A tyrosine, set in a helical stretch beside a phenylalanine, a glutamate and several histidines, marked the site on S-adenosylmethionine decarboxylase proenzyme 2 against which this nanobody was designed. The structures were computed, as was every verdict on whether a change strengthened, weakened or maintained binding; nothing was measured.

Target sequence: MEYSTFGKHIIVDLWGVDFSLLDDMYFLEHHLIHAADLSGAHVLNVSTKEFDPHGVTVLVLLSESHLSIHTYPEQNFAAIDCYTCGTTVEPQIAIDYIVSILKPNEMHIRRLIRGIGEIVNTD

Starting nanobody: DVQLVESGGGLVNPGGSLRLSCAASGRTSSNGFMGWFRQAPGKEREFVVAIFGSGTTEDAVSLEGRFTISRDNAKNTVYLQINSLRPEDTAVYYCASEGGRRGTSIRSVDAYRYWGQGTLVTVSS

A model of the two together, with the target as the first chain:
């Protein structure tokens, strides 16, 4: 079965992450770019926003789709998702790297396959 | 605008240690990153180490942990501690401050907008 629209999508909630990491725009930007590189993805562009009084969003545009993070430092929480087309990029590698850097106390993951006629949870 | 002034360079024997200082003034950000680069004669400017606003650091793996960055926010100063100096560490050392091209590795010179004039470190052979 071969779908040109095939994609892997990983959605992750991280709890218990240090406030200072989640409010550091340059730290998050740097490490998300590296995570994408490790996954085999090619980074095209990065958009990053700091929010008042706290919080950071990083959107990494990839040839293979995207990697993103939204942080809530006051809640020690981050929402991450990585969506990649095709079969040569492994989004789990990017997620594993980010988890190793942020060191959350608690993590919730959904792994999805898209573009095959339905959305399938593969957990 | 940011002004960066390095100090502390000089002549040192192999195996010695040296601490460089970089005093920052002007429009600085306490949450910004700063870094150290070096340039040996005839070579490209290369990444040494950087510190993020959170206090986390990134260093060049090839330098084997001999170079440590620290920051004193009250004095608006970053430091570079260099240990176990070798002749190949001879270079002009530059302090740099963020504000360069976004979406670029902190290891790249392109990530940094403001640069000091450099301080020379010479390790005798």

Numbering ran sequentially along each chain and followed no antibody scheme. In the starting model, the nanobody's Phe33 (CDR1), Phe52 (CDR2), Glu98 and Arg102 (both CDR3) gathered around the target's Tyr26. CDR2 also reached target residues Ser20, Asp24, Phe27 and His30, while CDR3 met Met25, Glu29 and His30. Each step made substitutions in the template, meaning the best design up to that point, and was compared with it.

The first step changed phenylalanine 33 to tyrosine and glycine 100 to alanine, and was predicted to diminish binding. The new tyrosine still lay against the target's Tyr26, and position 100 in CDR3 made no lasting contact in either form. However, the backbone hydrogen bond from the binder's Gly103 to the target's Glu29 disappeared. The added methyl group may have restricted the loop, though the added hydroxyl could also have been responsible.

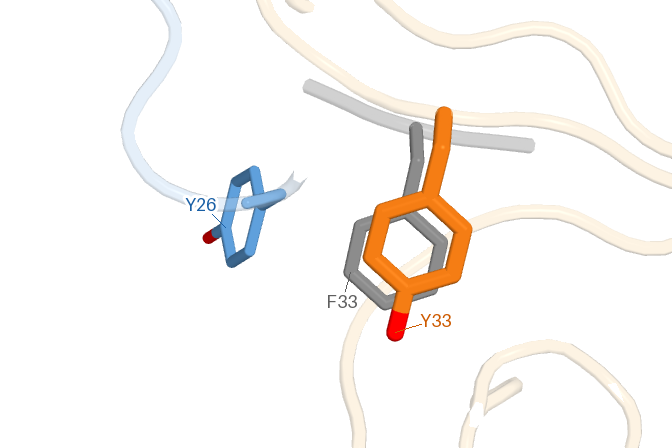
Phenylalanine 33 to tyrosine beside the target's Tyr26, with the old side chain in gray, the new one in orange and target residues in blue. Here and below, any dashes link polar atoms that lie close in one sampled model; a bond that most other predictions lack is treated as absent in the text.

Asparagine 31 to histidine, made with glycine 103 to serine, also diminished predicted binding. Position 31 in CDR1 only grazed the target's Asp24 and Tyr26, before and after. Ser103 touched the target's Val46 but lacked the glycine's backbone hydrogen bond to Glu29, and the neighbouring Arg102 lost contact with the target's Met25. Glycine allows backbone angles that other residues resist, so this part of CDR3 may have depended on it.

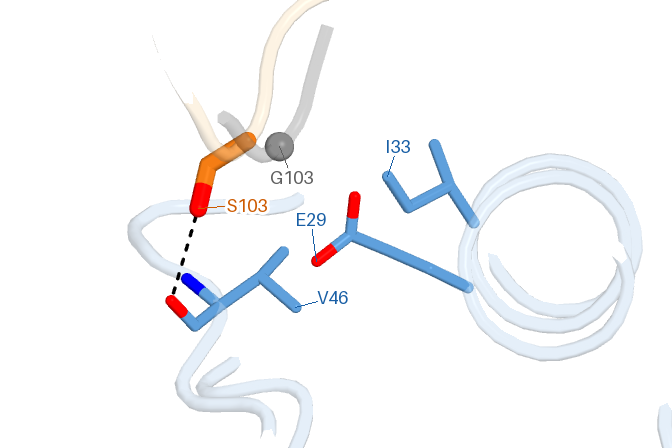
Glycine 103 to serine, with the target's Glu29, Ile33 and Val46.

Changing phenylalanine 52 to tyrosine and glutamate 58 to arginine was predicted to diminish binding sharply. In the template, Phe52 rested against the target's Tyr26, Phe27 and His30, and Glu58, also in CDR2, hydrogen-bonded to His30. The variant could not be placed reliably on the target, so its contacts were unknown. A hydroxyl pushed into the aromatic cluster and a charge reversal beside the histidine were both plausible causes.

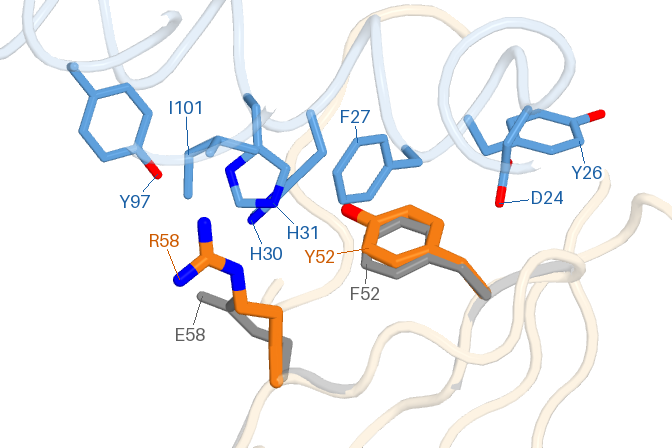
Phenylalanine 52 to tyrosine and glutamate 58 to arginine, laid onto the template's pose near the target's Tyr26, Phe27, His30 and His31.

The next step took phenylalanine 52 to glutamine and arginine 102 to tyrosine, and predicted binding fell steeply. No trustworthy arrangement of the complex emerged. Glutamine offered a polar amide in place of a flat, nonpolar ring. Tyrosine could not reproduce the salt bridge to the target's Glu29 that Arg102 had made while lying along Met25 and Tyr26. Either loss might have sufficed.

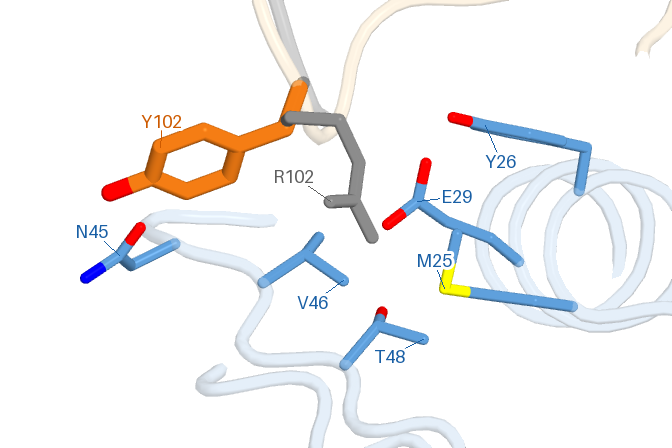
Arginine 102 to tyrosine, laid onto the template's pose near the target's Met25, Tyr26 and Glu29.

Phenylalanine 52 to tryptophan, with glycine 103 to asparagine, was predicted to diminish binding greatly. The model again failed to settle on a binding mode. Tryptophan kept the aromatic character but may have been too bulky among the target's Tyr26, Phe27 and His30, while asparagine may have disturbed the backbone that bonded to Glu29.

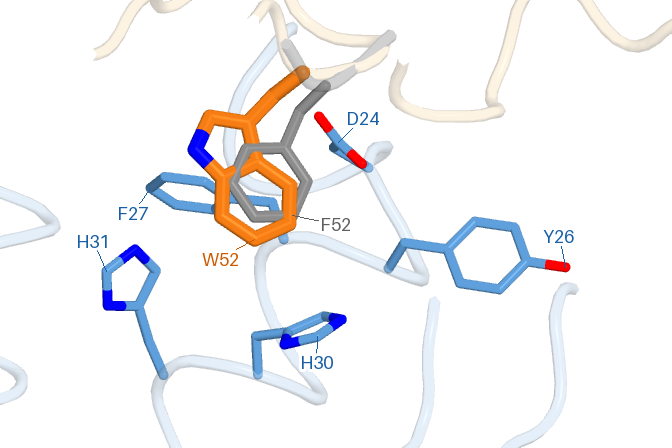
Phenylalanine 52 to tryptophan, with the target's Tyr26, Phe27 and His30.

When phenylalanine 52 went to methionine and threonine 104 to tyrosine, the predicted loss of binding was again large. The variant's position on the target was uncertain. Methionine is hydrophobic but flexible, and has no ring face to offer the target's aromatics. Thr104 in CDR3 had only brushed the target's Ile33, and the effect of a much larger residue there could not be separated out.

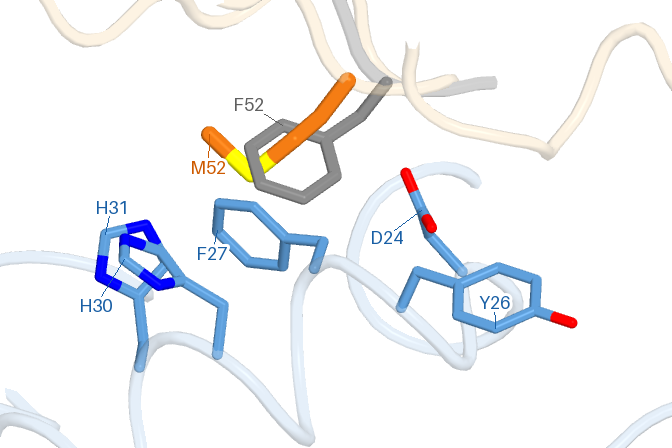
Phenylalanine 52 to methionine, with the target's Tyr26, Phe27 and His30.

A single substitution, phenylalanine 33 to histidine, was predicted to diminish binding severely. Phe33 had leaned on the target's Tyr26, and with histidine the nanobody had no dependable placement. With nothing else altered, the loss belonged to this position. The smaller, more polar ring was probably a poor partner for the tyrosine.

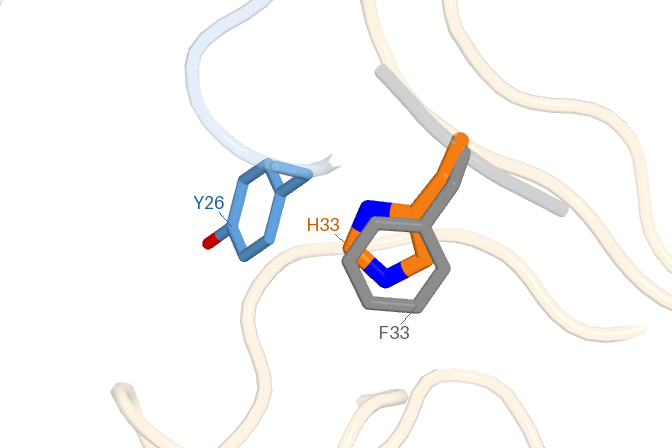
Phenylalanine 33 to histidine, beside the target's Tyr26.

Threonine 104 to valine and arginine 107 to tyrosine were together predicted to boost binding. Val104 skimmed the target's Ile33 just as threonine had. Arg107 in CDR3 had made no stable contact, whereas Tyr107 settled against the target's His30 and His34. The binder's Glu58 and Glu98 lost some packing against His30 and Tyr26, respectively. A new ring against the histidines was the likelier source of the gain, although it was not tested alone. Both substitutions entered the template.

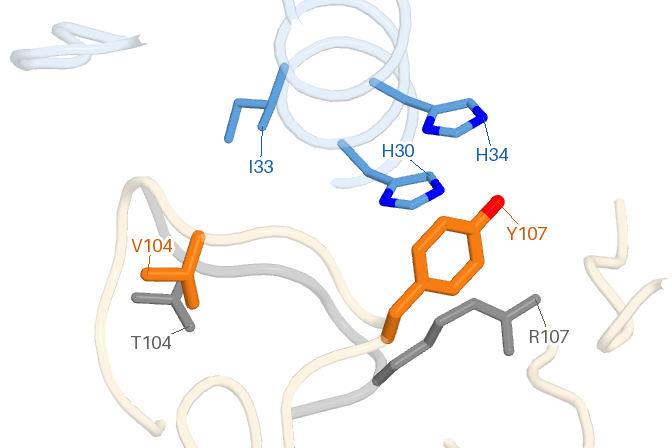
Arginine 107 to tyrosine and threonine 104 to valine, with the target's His30, Ile33 and His34.

Glycine 32 to leucine, paired with isoleucine 106 to valine, boosted predicted binding further. Leu32 in CDR1 gave up the glycine's faint contact with the target's Tyr26. Val106 in CDR3 kept the packing and backbone hydrogen bond that isoleucine had with His30 in the template. Elsewhere, the binder's Gly53 gained a backbone hydrogen bond to the target's Asp24, and Glu58 and Glu98 recovered their packing. Against that, Glu98 lost its hydrogen bond to Tyr26, and Tyr107 left His34. Neither new residue added a contact, so the benefit may have come from a small resettling of the loops. Both were carried forward.

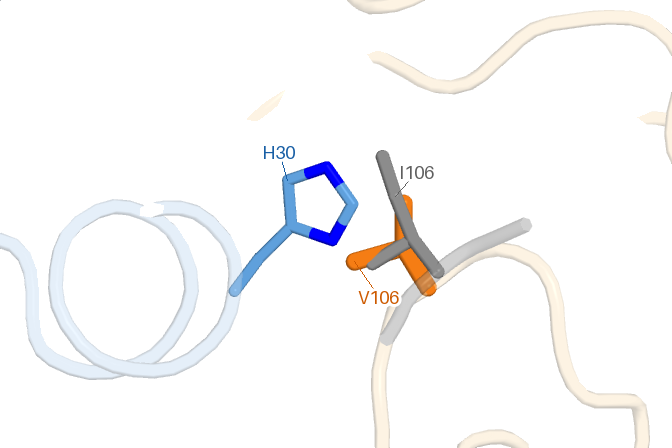
Isoleucine 106 to valine, beside the target's His30.

On its own, serine 54 to asparagine was predicted to boost binding. The serine, in CDR2, had touched the target's Ser20 and Asp24, hydrogen-bonding to Asp24 through both backbone and side chain. Asparagine preserved all this and also reached Leu21 and Phe27. Its slightly longer side chain apparently filled more of the space while remaining a hydrogen-bond donor for the carboxylate. Asn54 joined the template.

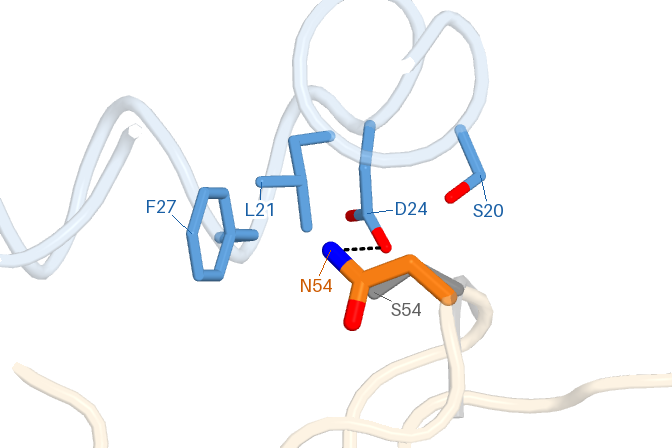
Serine 54 to asparagine, with the target's Ser20, Leu21, Asp24 and Phe27.

Phenylalanine 52 to methionine, this time with glycine 103 to lysine, was predicted to diminish binding heavily. No credible docked structure resulted. Lysine might have seemed a match for the target's Glu29, but the template reached that residue through the Gly103 backbone. The variant also lacked the ring that had met Tyr26, Phe27 and His30. Every replacement of Phe52 so far had come with a second substitution, so its importance was inferred from the repeated pattern.

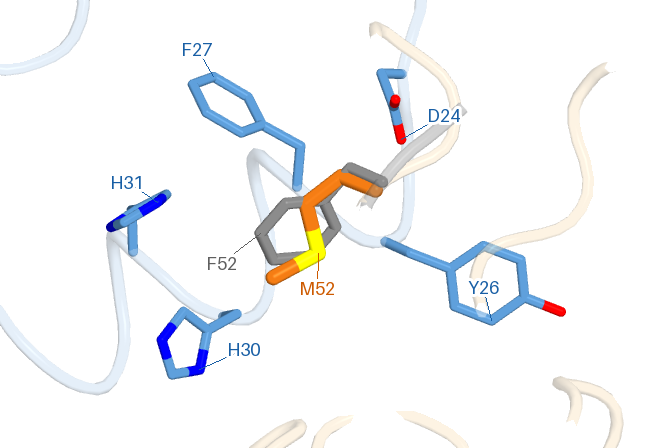
Phenylalanine 52 to methionine, laid onto the template's pose near the target's Tyr26, Phe27 and His30.

Combining phenylalanine 33 to tyrosine with asparagine 54 to serine diminished predicted binding. Tyr33 stayed against the target's Tyr26, while Ser54 kept its bonds to Asp24 but fell short of Leu21 and Phe27. The binder's Gly53 lost its bond to Asp24 and Glu98 its contact with Tyr26, although Ser105 and Tyr107 picked up the target's His30 and His34, respectively. Undoing the earlier gain at position 54 could have explained the decline, leaving the tyrosine's own effect unresolved.

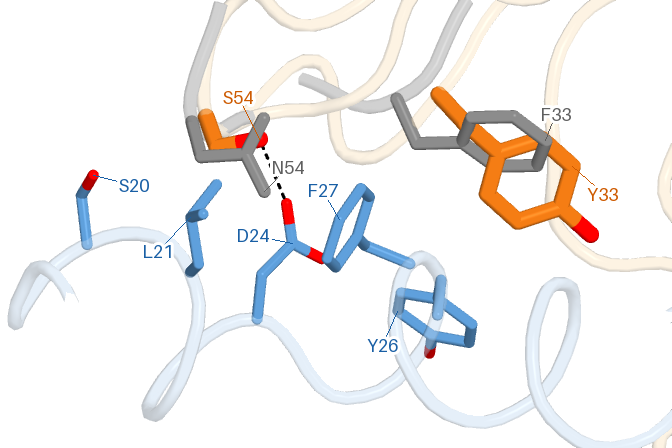
Asparagine 54 to serine and phenylalanine 33 to tyrosine, with the target's Ser20, Leu21, Asp24, Tyr26 and Phe27.

Valine 104 to serine left predicted binding essentially unchanged. Both residues made only glancing contact with the target's Glu29 and Ile33. This peripheral position seemed indifferent to whether a small side chain was polar or nonpolar, which supported Tyr107 as the source of the earlier boost. The template kept valine.

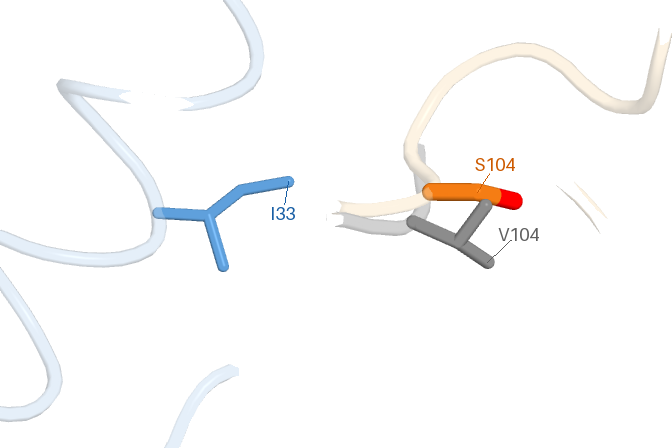
Valine 104 to serine, beside the target's Ile33.

Glutamate 58 to glutamine and tyrosine 107 to histidine were jointly predicted to diminish binding by a wide margin. Gln58 stayed against the target's His30 and even formed a hydrogen bond that the template's glutamate by then lacked. His107, however, lost the tyrosine's hold on His30, and the binder's Val106 lost its backbone bond to the same residue. CDR3 had probably loosened there, though removal of the negative charge at position 58 may also have mattered.

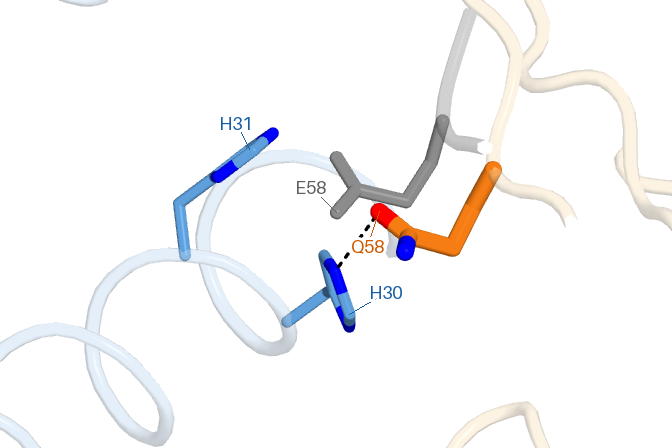
Glutamate 58 to glutamine, with the target's His30 and His31.

With glutamate 98 changed to aspartate, predicted binding held about level. The shorter side chain no longer reached the target's Tyr26. The binder's Gly53 lost its bond to Asp24 and Asn54 its contact with Leu21, while Ser105 gained His30 and Tyr107 gained His34. Either these shifts balanced out or the contacts involved contributed little. Glutamate remained in the template.

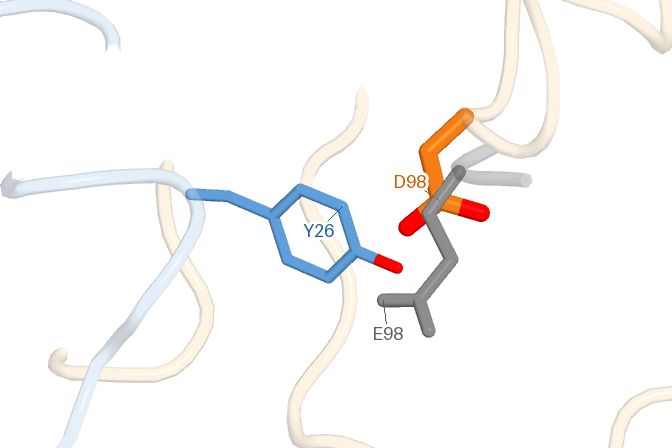
Glutamate 98 to aspartate, beside the target's Tyr26.

Asparagine 54 to tryptophan was predicted to diminish binding drastically. Tryptophan kept the backbone bond to the target's Asp24, still touched Ser20 and newly reached Phe19. It gave up the side-chain bond to Asp24 and the contacts with Leu21 and Phe27. Taken with the serine result, this suggested a position that needed a compact polar group and gained nothing from sheer bulk.

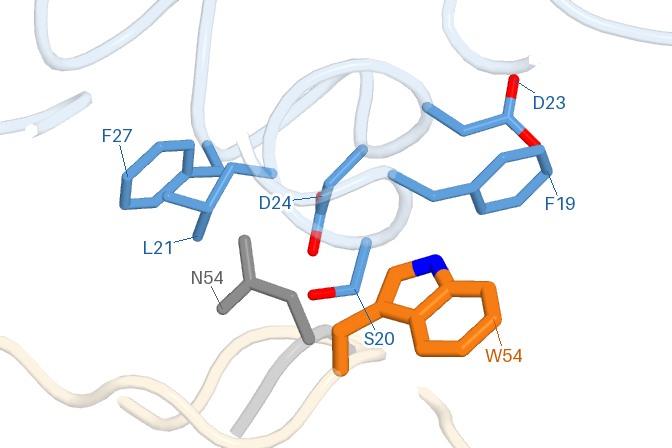
Asparagine 54 to tryptophan, with the target's Phe19, Ser20, Leu21, Asp24 and Phe27.

The best design overall carried glycine 32 to leucine, serine 54 to asparagine, threonine 104 to valine, isoleucine 106 to valine and arginine 107 to tyrosine. It was predicted to bind far better than the starting nanobody, and its interface was modelled with confidence.

Final nanobody: DVQLVESGGGLVNPGGSLRLSCAASGRTSSNLFMGWFRQAPGKEREFVVAIFGNGTTEDAVSLEGRFTISRDNAKNTVYLQINSLRPEDTAVYYCASEGGRRGVSVYSVDAYRYWGQGTLVTVSS

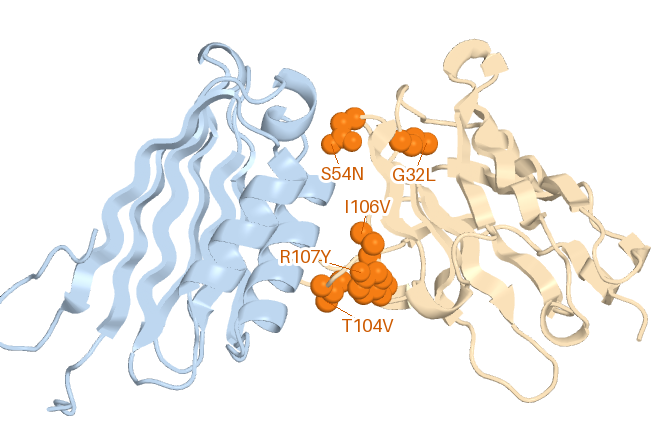
The final complex, with the target in pale blue, the binder in pale orange and the side chains that differ from the start as orange spheres.

The predictions favored a binder that met the target's Tyr26, Phe27 and His30 with aromatic rings: phenylalanines at positions 33 and 52 and a tyrosine at 107, with Thr56, Glu58 and Val106 alongside. At the target's Asp24, they favored a compact hydrogen-bond donor at position 54, asparagine over serine. The target's Glu29 was served by a salt bridge from Arg102 and by the backbone of Gly103. Binder positions 98 and 104 tolerated the modest changes tried. The clearest substitutions to avoid were histidine at 33 and tryptophan at 54. On the less direct evidence of paired changes, the predictions also argued against replacing Phe52, Glu58, Arg102, Gly103 or Tyr107.